Biochemist: The target is 3-hydroxydecanoyl-[ACP] dehydratase from Campylobacterota: MQELSLPHIAPIRFADKILFKEETTARVSLTFDSLPNLGMMIEAAAQSSAAFSDGTKKGGFLVSLKNIKLLQKPTKLELEVSLSNEHTLQDMSYFSFLIYEGSVELVSGSFVIVKNT

The starting minibinder is: MERVEFKLGDLIVTYPGHKSLANDIFNKAKLLFPEIESIDYEIDIDIFPFKKDGKWKARVYVFLKKKGSTNYEGKSFDIDLN

Predicted structure:
């Protein structure tokens, strides 16, 4: 049996488990197959906003990334993100995040997701 | 716009039409701004979806600013959404 070389239809997932969650904050584990670049880490942060889903199967659209800062390059394949839902206005949810490995901060920033109705 | 679902624990999130939008945006932005992965810079990105020839696309504006500065450089590109 020959393996197909086509891209998988399933989404590329970097966000893994909710480690801790409160009403407006969450900590999510991130897992990568190779050391992530900045884009992969930001994608993982955006995926982690799912921790604040209301249980409906609505999706969202990334419309803005603000104040993205690379603080230090990663050295591990398993990272964590601390995510805060700063506020939600109708269908727009605003998040701030910090990605880290152990006690070392790697990436900080914020993003906006527009949810489908 | 097409929806793609994935799971995070017991939760399901659907990105509209693109499985790795942020990652794809940054990979393309790096071609325009090789220094985008520098610790000296702060990055803002605005994403504007639109429809052309029956397909969803997004126009992406990328702004780089040296930390401590108020001036930034901007470039833009289009990506396909699906």
């Amino acid at each position: 049996m020959q393996e197909l070389s086509l891209p998988h239809i399933a989404p590329i997932r970097f966000a893994d488990k909710i480690l801790f969650k409160e009403e407006t904050t969450a900590r999510v584990s991130l897992t990568f197959d190779s050391l992530p670049n900045l884009g992969m880490m930001i994608e993982a942060a955006a995926q982690s906003s799912a921790a604040f889903s209301d249980g409906t199967k609505k999706g969202g659209f990334l419309v803005s990334l603000k104040n993205i800062k690379l603080l230090q390059k990663p050295t591990k394949l398993e990272l964590e993100v601390s995510l805060s839902n700063e506020h939600t206005l109708q269908d727009m949810s605003y998040f701030s995040f910090l990605i880290y490995e152990g006690s070392v901060e790697l990436v900080s920033g914020s993003f906006v997701i527009v949810k489908n109705t | 716009m097409e929806r793609v679902e994935f799971k995070l624990g017991d939760l399901i999130v659907t990105y509209p039409g693109h499985k790795s939008l942020a990652n794809d945006i940054f990979n393309k932005a790096k071609l325009l701004f090789p220094e985008i992965e520098s610790i000296d810079y702060e990055i803002d990105i605005d994403i504007f979806p639109f429809k052309k020839d029956g397909k969803w696309k997004a126009r992406v504006y990328v702004f780089l600013k040296k930390k401590g500065s108020t001036n930034y450089e901007g470039k833009s590109f289009d990506i396909d959404l699906n």

Structural biologist: All structures and binding outcomes here are computed predictions, not measurements.

Biochemist: The first candidate edits the binder with Leu8Asp and Leu21Asp. Leu8, in strand 1, rests on target Ala15, Asp16 and Ala50. Leu21, in the helix, touches target Phe61 and hydrogen-bonds through its backbone to target Glu43. What verdict would you give?

Structural biologist: Unfavorable; predicted binding goes down. The binder shifts, Asp8 finds no steady partner, and Asp21 lies near target Glu43. Lost hydrophobic packing and repulsion between like charges probably both contribute.

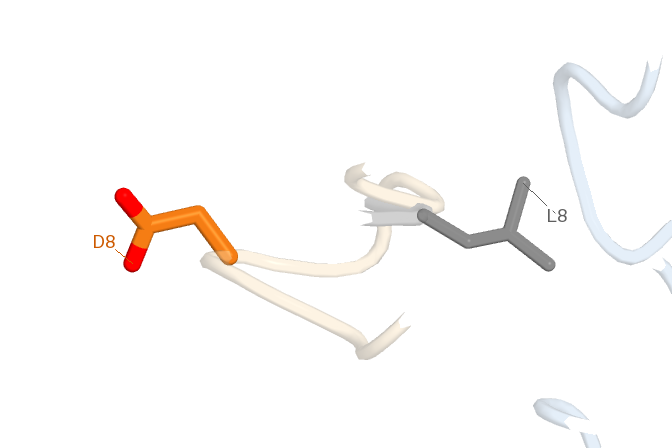
Leu8Asp with the old binder overlaid on the new pose, old side chain gray and new orange; target residues, blue in close-ups, are too distant to appear. These views use one predicted model apiece and draw its polar contacts as dashes; the text follows the consensus of the predictions, so the two can differ.

Biochemist: Next come Glu5Trp and Phe26Tyr. Glu5, in strand 1, has no steady contact, while helical Phe26 lies against target Leu38, Gly39 and Ile42. What's the verdict?

Structural biologist: Weaker predicted binding. Trp5 also lacks a partner, and in a shifted pose Tyr26 trades target Ile42 for Asn37. Its hydroxyl may suit this nonpolar patch poorly.

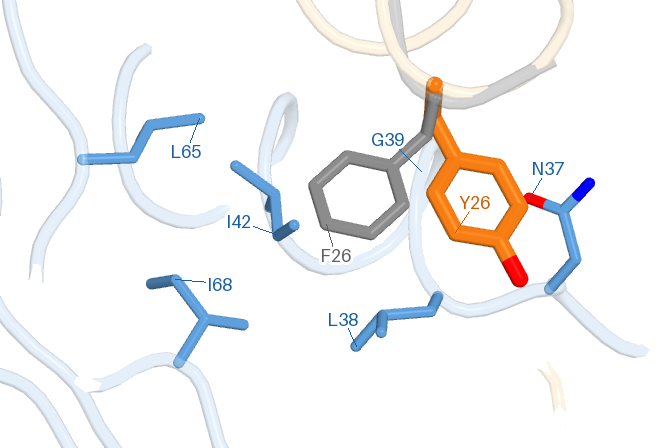
Phe26Tyr beside target Asn37, Leu38, Gly39 and Ile42.

Biochemist: Could Glu5Tyr with Ile43Ser weaken the interaction? Ile43, in strand 3, pairs its backbone with target Asn67 and Ile68 and packs against the latter.

Structural biologist: Yes, the predicted loss is large. The binder sits differently, with Ser43 disengaged and Tyr5 contacting target Asn37 and Met40. Serine, small and less suited to strands, may undermine the pairing.

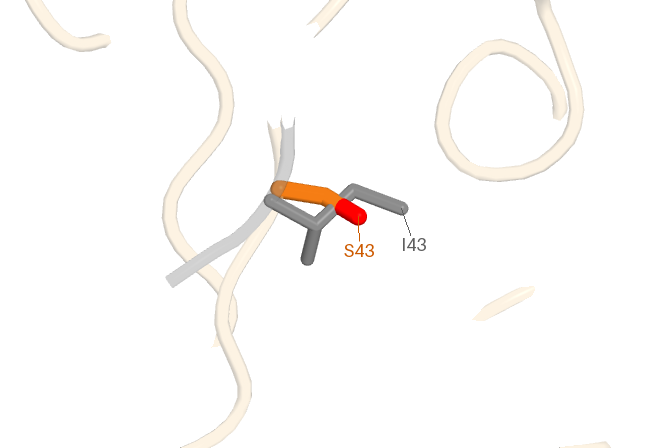
Ile43Ser, with the old binder overlaid on the new pose and no target residue nearby.

Biochemist: Is the candidate with Leu11Phe and Leu21Pro a stronger binder? Leu11, in strand 2, grazes target Ile18 and Ser53; Leu21 meets target Glu43 and Phe61.

Structural biologist: No, it's predicted to be weaker. The pose shifts and Phe11 reaches target Phe61, but Pro21 only brushes target Glu43. Proline lacks an amide hydrogen, which could explain the lost backbone bond.

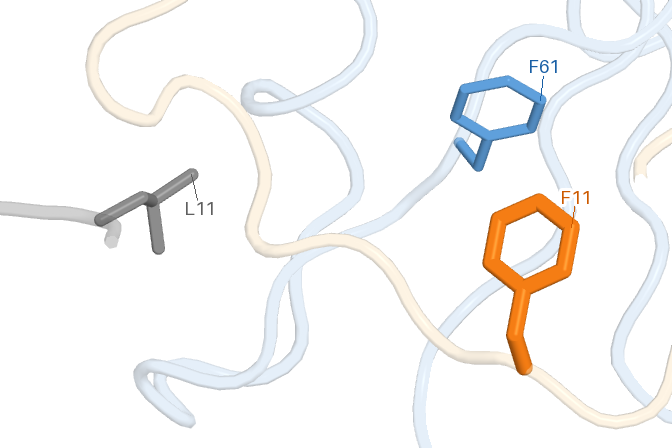
Leu11Phe near target Phe61, with the old binder overlaid on the new pose.

Biochemist: How would you judge Leu8Ile with Ala22Ile? Leu8 touches target Ala15, Asp16 and Ala50, and helical Ala22 contacts target Ile42 and Glu43.

Structural biologist: Favorably; predicted binding goes up, making this the running best. The binder shifts, placing Ile8 on target Phe61 and Val114, and binder Phe6 on target Gly60 and Phe61. Ile22 adds target Gly39 and Leu62, plausibly filling space that alanine leaves empty, though either edit could drive the gain.

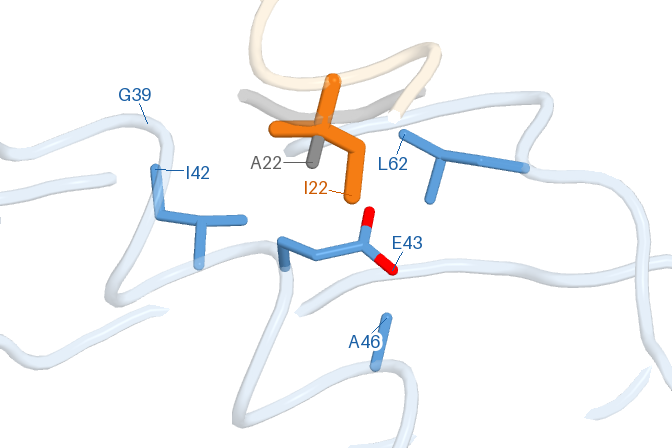
Ala22Ile among target Gly39, Ile42, Glu43, Ala46 and Leu62.

Biochemist: On that background, what's the verdict on Phe6Leu with Leu21Pro? Phe6, in strand 1, covers target Gly59, Gly60 and Phe61, and Leu21 also touches that phenylalanine.

Structural biologist: Unfavorable: weaker binding is expected. The pose shifts and neither replacement holds a steady contact. The hydrophobic cover around target Phe61 seems to matter.

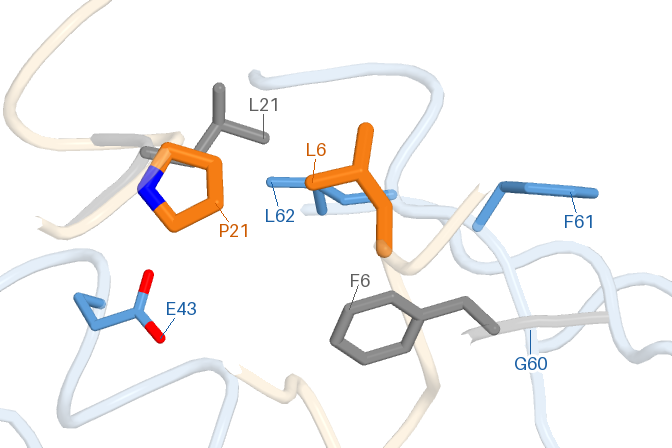
Phe6Leu and Leu21Pro near target Glu43, Gly60, Phe61 and Leu62, with the old binder overlaid on the new pose.

Biochemist: Could Ile22Tyr with Ile45Tyr weaken the interaction? Ile22 touches target Gly39, Ile42, Glu43 and Leu62. Ile45, in strand 3, packs and pairs its backbone with target Leu65.

Structural biologist: Yes, predicted binding falls sharply. Tyr22 hydrogen-bonds to target Glu43 and Leu62, and Tyr45 preserves the old contacts. However, binder Phe26 loses target Ile42, and binder Ile43 stops packing against target Ile68. The bulky rings may crowd their neighbors away.

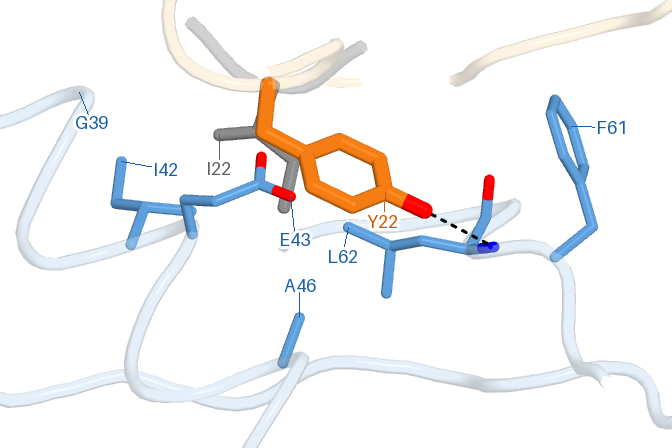
Ile22Tyr among target Ile42, Glu43, Ala46 and Leu62.

Biochemist: Does Ile45Gln with Pro49Val give a stronger binder? Both sit in strand 3, Ile45 against target Leu65 and Pro49 against target Phe61.

Structural biologist: No, it's predicted to be much weaker. In a different pose, Gln45 has no steady contact and Val49 merely skims the loop around target His8. Polar glutamine may remove a hydrophobic anchor for the strand.

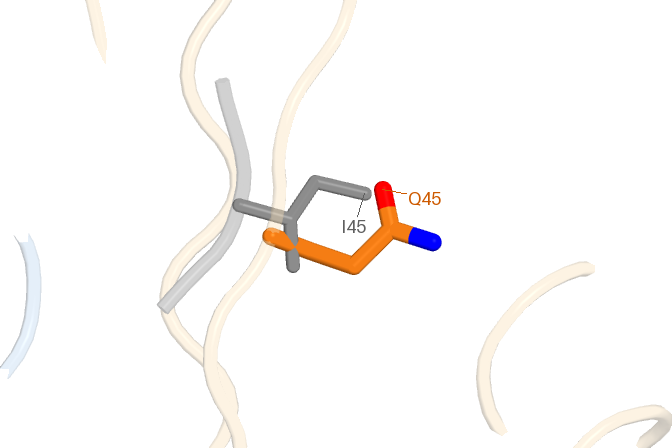
Ile45Gln, with the old binder overlaid on the new pose and no target residue in range.

Biochemist: What verdict would you give Lys7Trp with Ile47Met? In strand 1, the Lys7 backbone bonds to target Asn116. Ile47, in strand 3, rests on target Leu62 and Val63, pairing with the latter's backbone.

Structural biologist: Unfavorable; computed binding goes down. Trp7 replaces its hydrogen bond with packing, Met47 keeps the same partners, and binder Asp46 loses a bond to target Ser64. Those lost bonds may account for the decline.

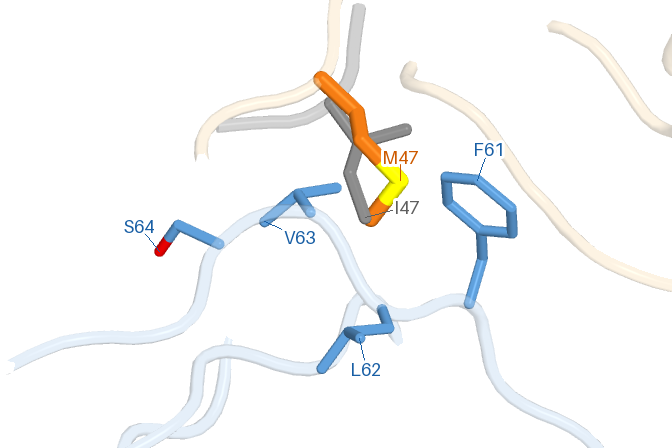
Ile47Met beside target Phe61, Leu62, Val63 and Ser64.

Biochemist: What's the verdict on the loop edits Glu37Asp and Ile39Gly? Glu37 leans on target Leu38, and Ile39 on target Leu70.

Structural biologist: Indifferent: no real change is predicted, so the running best stays. Asp37 retains its contact, while Gly39 hardly reaches target Leu70. The side chain at binder position 39 apparently contributes little.

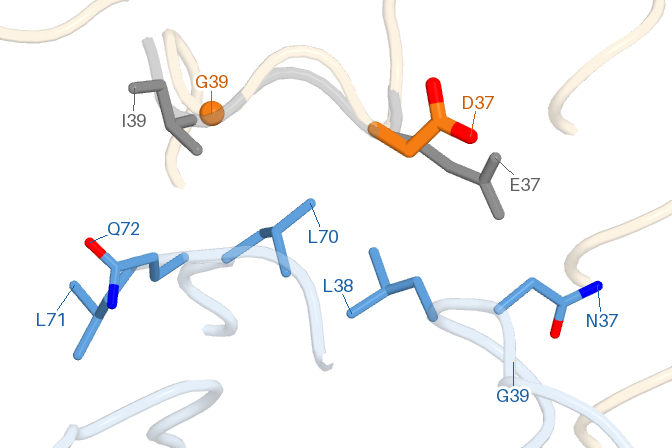
Glu37Asp and Ile39Gly near target Leu38 and Leu70.

Biochemist: Could His18Arg with Glu37Val weaken the interaction? His18, in a loop, skims target Ile9, Ala10 and Ile12, while Glu37 touches target Leu38.

Structural biologist: Yes, the predicted weakening is large. The pose shifts, Arg18 grazes target Ile12, and Val37 leaves target Leu38 for a faint contact with Leu70. Binder Leu21 also loses target Phe61. These changes don't clearly explain so large a drop.

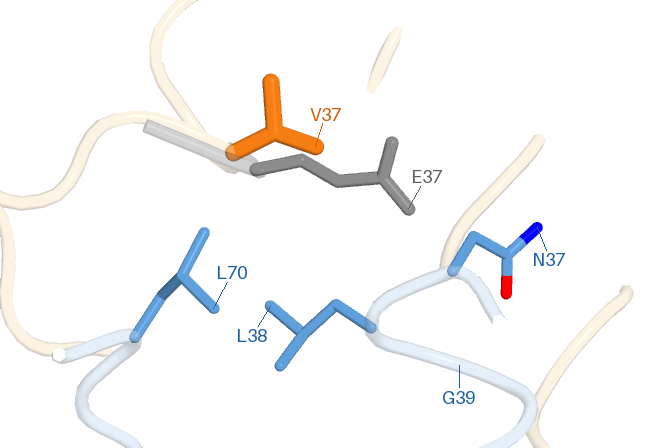
Glu37Val near target Asn37, Leu38, Gly39 and Leu70.

Biochemist: Is the candidate with Lys19Ser and Ile39Met stronger? Loop residue Lys19 just brushes target Ile12, and Ile39 rests on target Leu70.

Structural biologist: No, it's expected to bind about as well, and isn't kept. Ser19 remains peripheral. Met39 spreads across target Leu70, Leu71 and Gln72, while binder Lys67 loses target Lys69. Position 39 again looks tolerant.

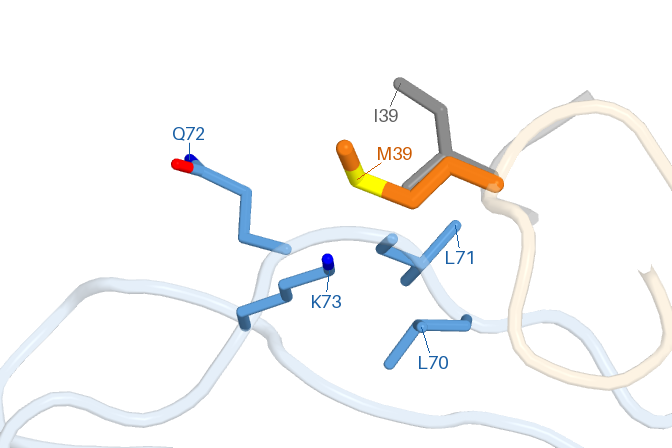
Ile39Met alongside target Leu70, Leu71, Gln72 and Lys73.

Biochemist: How would you judge Phe26Val with Asp46Leu? Phe26 now covers target Leu38, Gly39, Ile42 and Leu65. Asp46, in strand 3, hydrogen-bonds to target Ser64 and forms a salt bridge with target Lys66.

Structural biologist: Unfavorably; predicted binding drops. In a shifted pose, Val26 reaches only target Gly39, and Leu46 simply rests against target Ser64. Valine seems too short to span the patch, and leucine cannot replace the polar interactions.

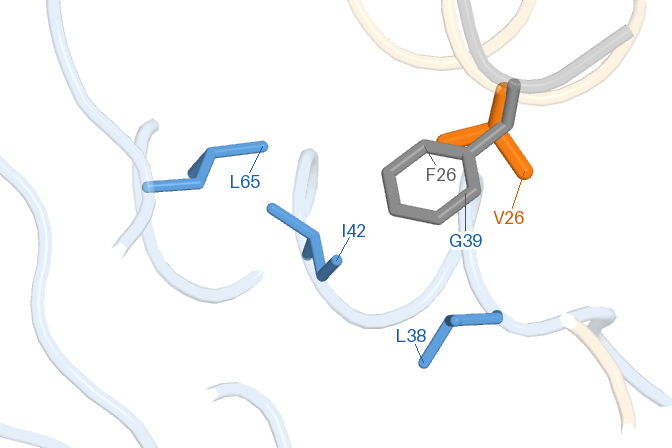
Phe26Val facing target Leu38, Gly39, Ile42 and Leu65.

Biochemist: What's the verdict on Lys7His with Phe26Gln? Lys7 has its backbone bond to target Asn116, and Phe26 covers that same patch.

Structural biologist: Much weaker predicted binding. His7 bonds to target Asn116 and Gln26 to the backbone of target Gly39, but Gln26 misses target Ile42 and Leu65. The shifted binder also loses some packing at target Gly60 and Phe61. A hydrogen bond probably cannot repay the loss of a buried ring.

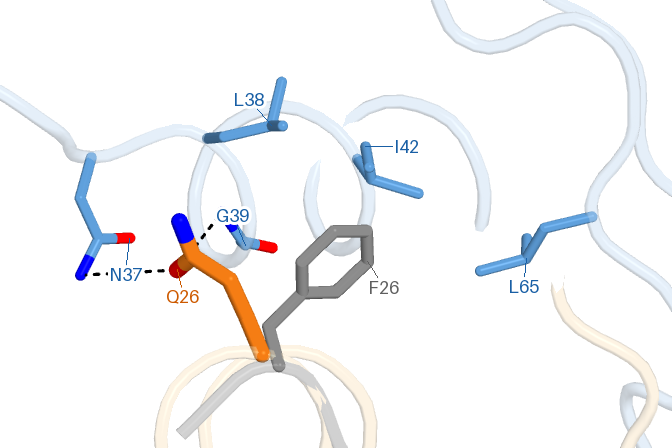
Phe26Gln beside target Leu38, Gly39, Ile42 and Leu65.

Biochemist: Could Val4Leu with Ile45Met weaken the interaction? Val4, in strand 1, has no steady partner, and Ile45 packs and pairs with target Leu65.

Structural biologist: Unlikely; they're predicted to strengthen it, and both join the running best. Leu4 reaches target Asn116. Met45 keeps its hold on target Leu65 and adds a backbone bond to target Ser64. Leucine's reach may help, as may methionine, which is hydrophobic unlike glutamine and more pliable than tyrosine.

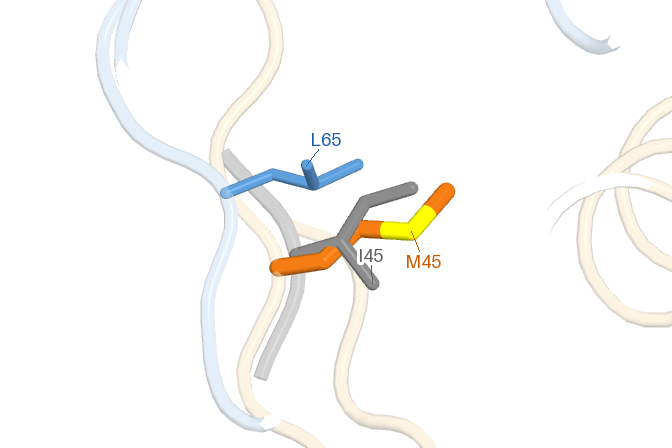
Ile45Met against target Leu65.

Biochemist: Does adding Glu37Trp and Asp46His give a stronger binder? Glu37 touches target Leu38, and Asp46 engages target Ser64 and Lys66.

Structural biologist: No, it's modelled as weaker. Trp37 spreads over target Asn37, Leu38, Met41, Leu70 and Lys73. His46 keeps the hydrogen bond but loses the salt bridge, and binder Asp44 stops packing against target Lys66. The charge pair may be worth more than the extra loop contact.

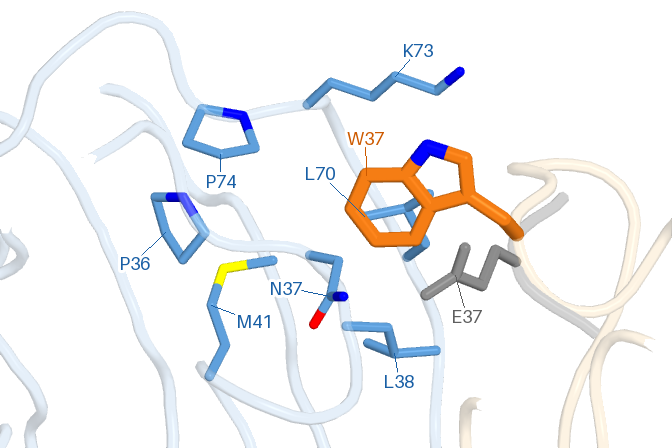
Glu37Trp among target Asn37, Leu38, Met41, Leu70 and Lys73.

Biochemist: What verdict would you give Gly17Thr with Asn23Leu? Gly17, in a loop, grazes target Pro7 and His8, while helical Asn23 skims target Asn37, Gly39 and Met40.

Structural biologist: Neutral; predicted binding is flat, and the running best stands. Thr17 touches target Pro7 and pairs with the backbone of target Ile9, while Leu23 meets target Phe14, Gly39 and Met40. The contacts don't explain the lack of gain.

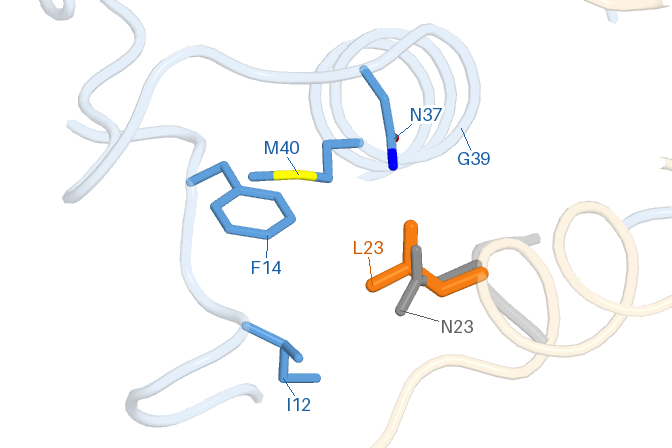
Asn23Leu near target Ile12, Phe14, Gly39 and Met40.

Biochemist: What's the verdict on Asn23Leu with Ile47Val? Asn23 has only those glancing contacts, and Ile47 lies on target Leu62 and Val63.

Structural biologist: Favorable: stronger predicted binding, so this becomes the running best. Leu23 nestles among target Ile12, Phe14, Gly39, Met40 and Glu43. Val47 preserves the strand contacts, and binder Leu21 gains target Leu62. Since Asn23Leu brings no gain alongside Gly17Thr, its partner edit seems to matter; perhaps the smaller valine lets the helix settle closer.

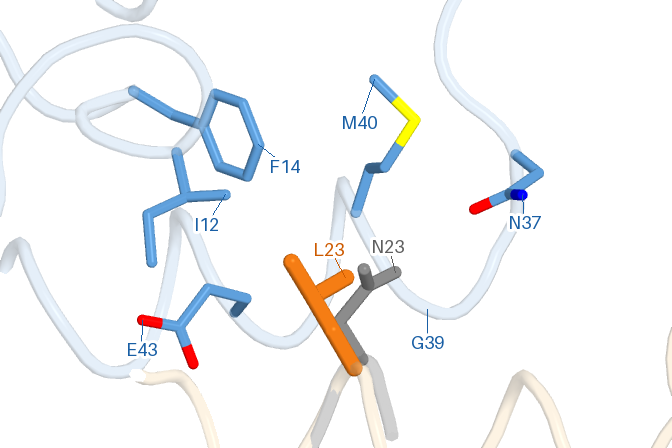
Asn23Leu among target Ile12, Phe14, Gly39, Met40 and Glu43.

Biochemist: Could Leu4His with Leu23Ser weaken the interaction? Leu4 touches target Asn116, and Leu23 occupies the patch around target Phe14.

Structural biologist: Yes, predicted binding falls steeply. His4 contacts target Pro7 instead, Ser23 scarcely reaches target Gly39 and Met40, and binder Leu21 loses target Leu62. Serine is probably too small and polar for this site, though His4 may share responsibility.

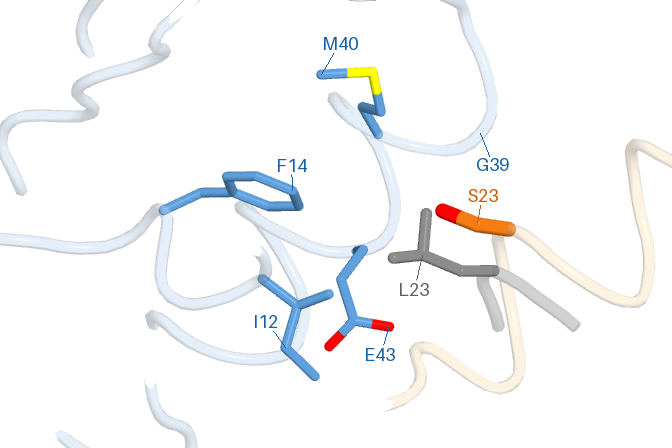
Leu23Ser facing target Ile12, Phe14, Gly39, Met40 and Glu43.

Biochemist: Which design is best overall?

Structural biologist: The one carrying Val4Leu, Leu8Ile, Ala22Ile, Asn23Leu, Ile45Met and Ile47Val. It is predicted to bind far better than the start, with a confidently modelled interface.

Its sequence is: MERLEFKIGDLIVTYPGHKSLILDIFNKAKLLFPEIESIDYEIDMDVFPFKKDGKWKARVYVFLKKKGSTNYEGKSFDIDLN

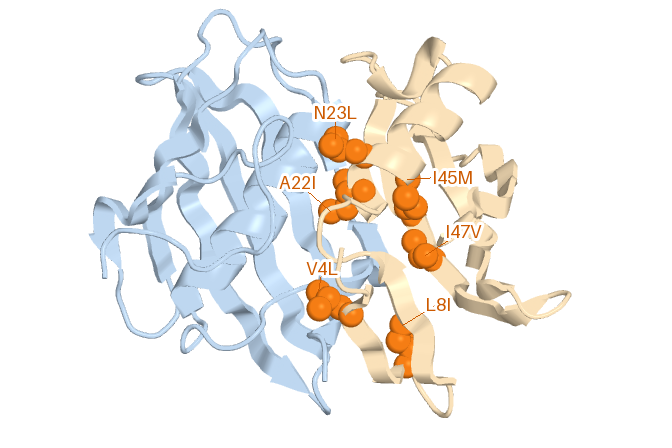
The final complex, with the target pale blue, the binder pale orange and side chains that differ from the start as orange spheres.

Biochemist: What does this target want from a binder?

Structural biologist: Because the edits come in pairs, individual preferences are inferences. The predictions favor a binder strand whose backbone pairs with target Val63, Leu65, Asn67 and Ile68, supported by medium-sized hydrophobic side chains: binder Ile43, Met45 and Val47. Beside them, binder Asp46 supplies a negative charge for target Lys66.

On the binder's helix, they favor Ile22 against target Ile42 and Leu62, Leu23 against target Phe14 and Met40, and the Phe26 ring between target Leu38 and Leu65. Nonpolar binder Phe6, Ile8 and Leu21 surround target Phe61, while binder Leu4 reaches target Asn116.

They disfavor polar replacements at these hydrophobic positions, proline at binder position 21, tyrosines at 22 and 45 together, and loss of the acid at 37 or 46. Position 39 appears permissive, and extra loop contacts are no guarantee of stronger predicted binding.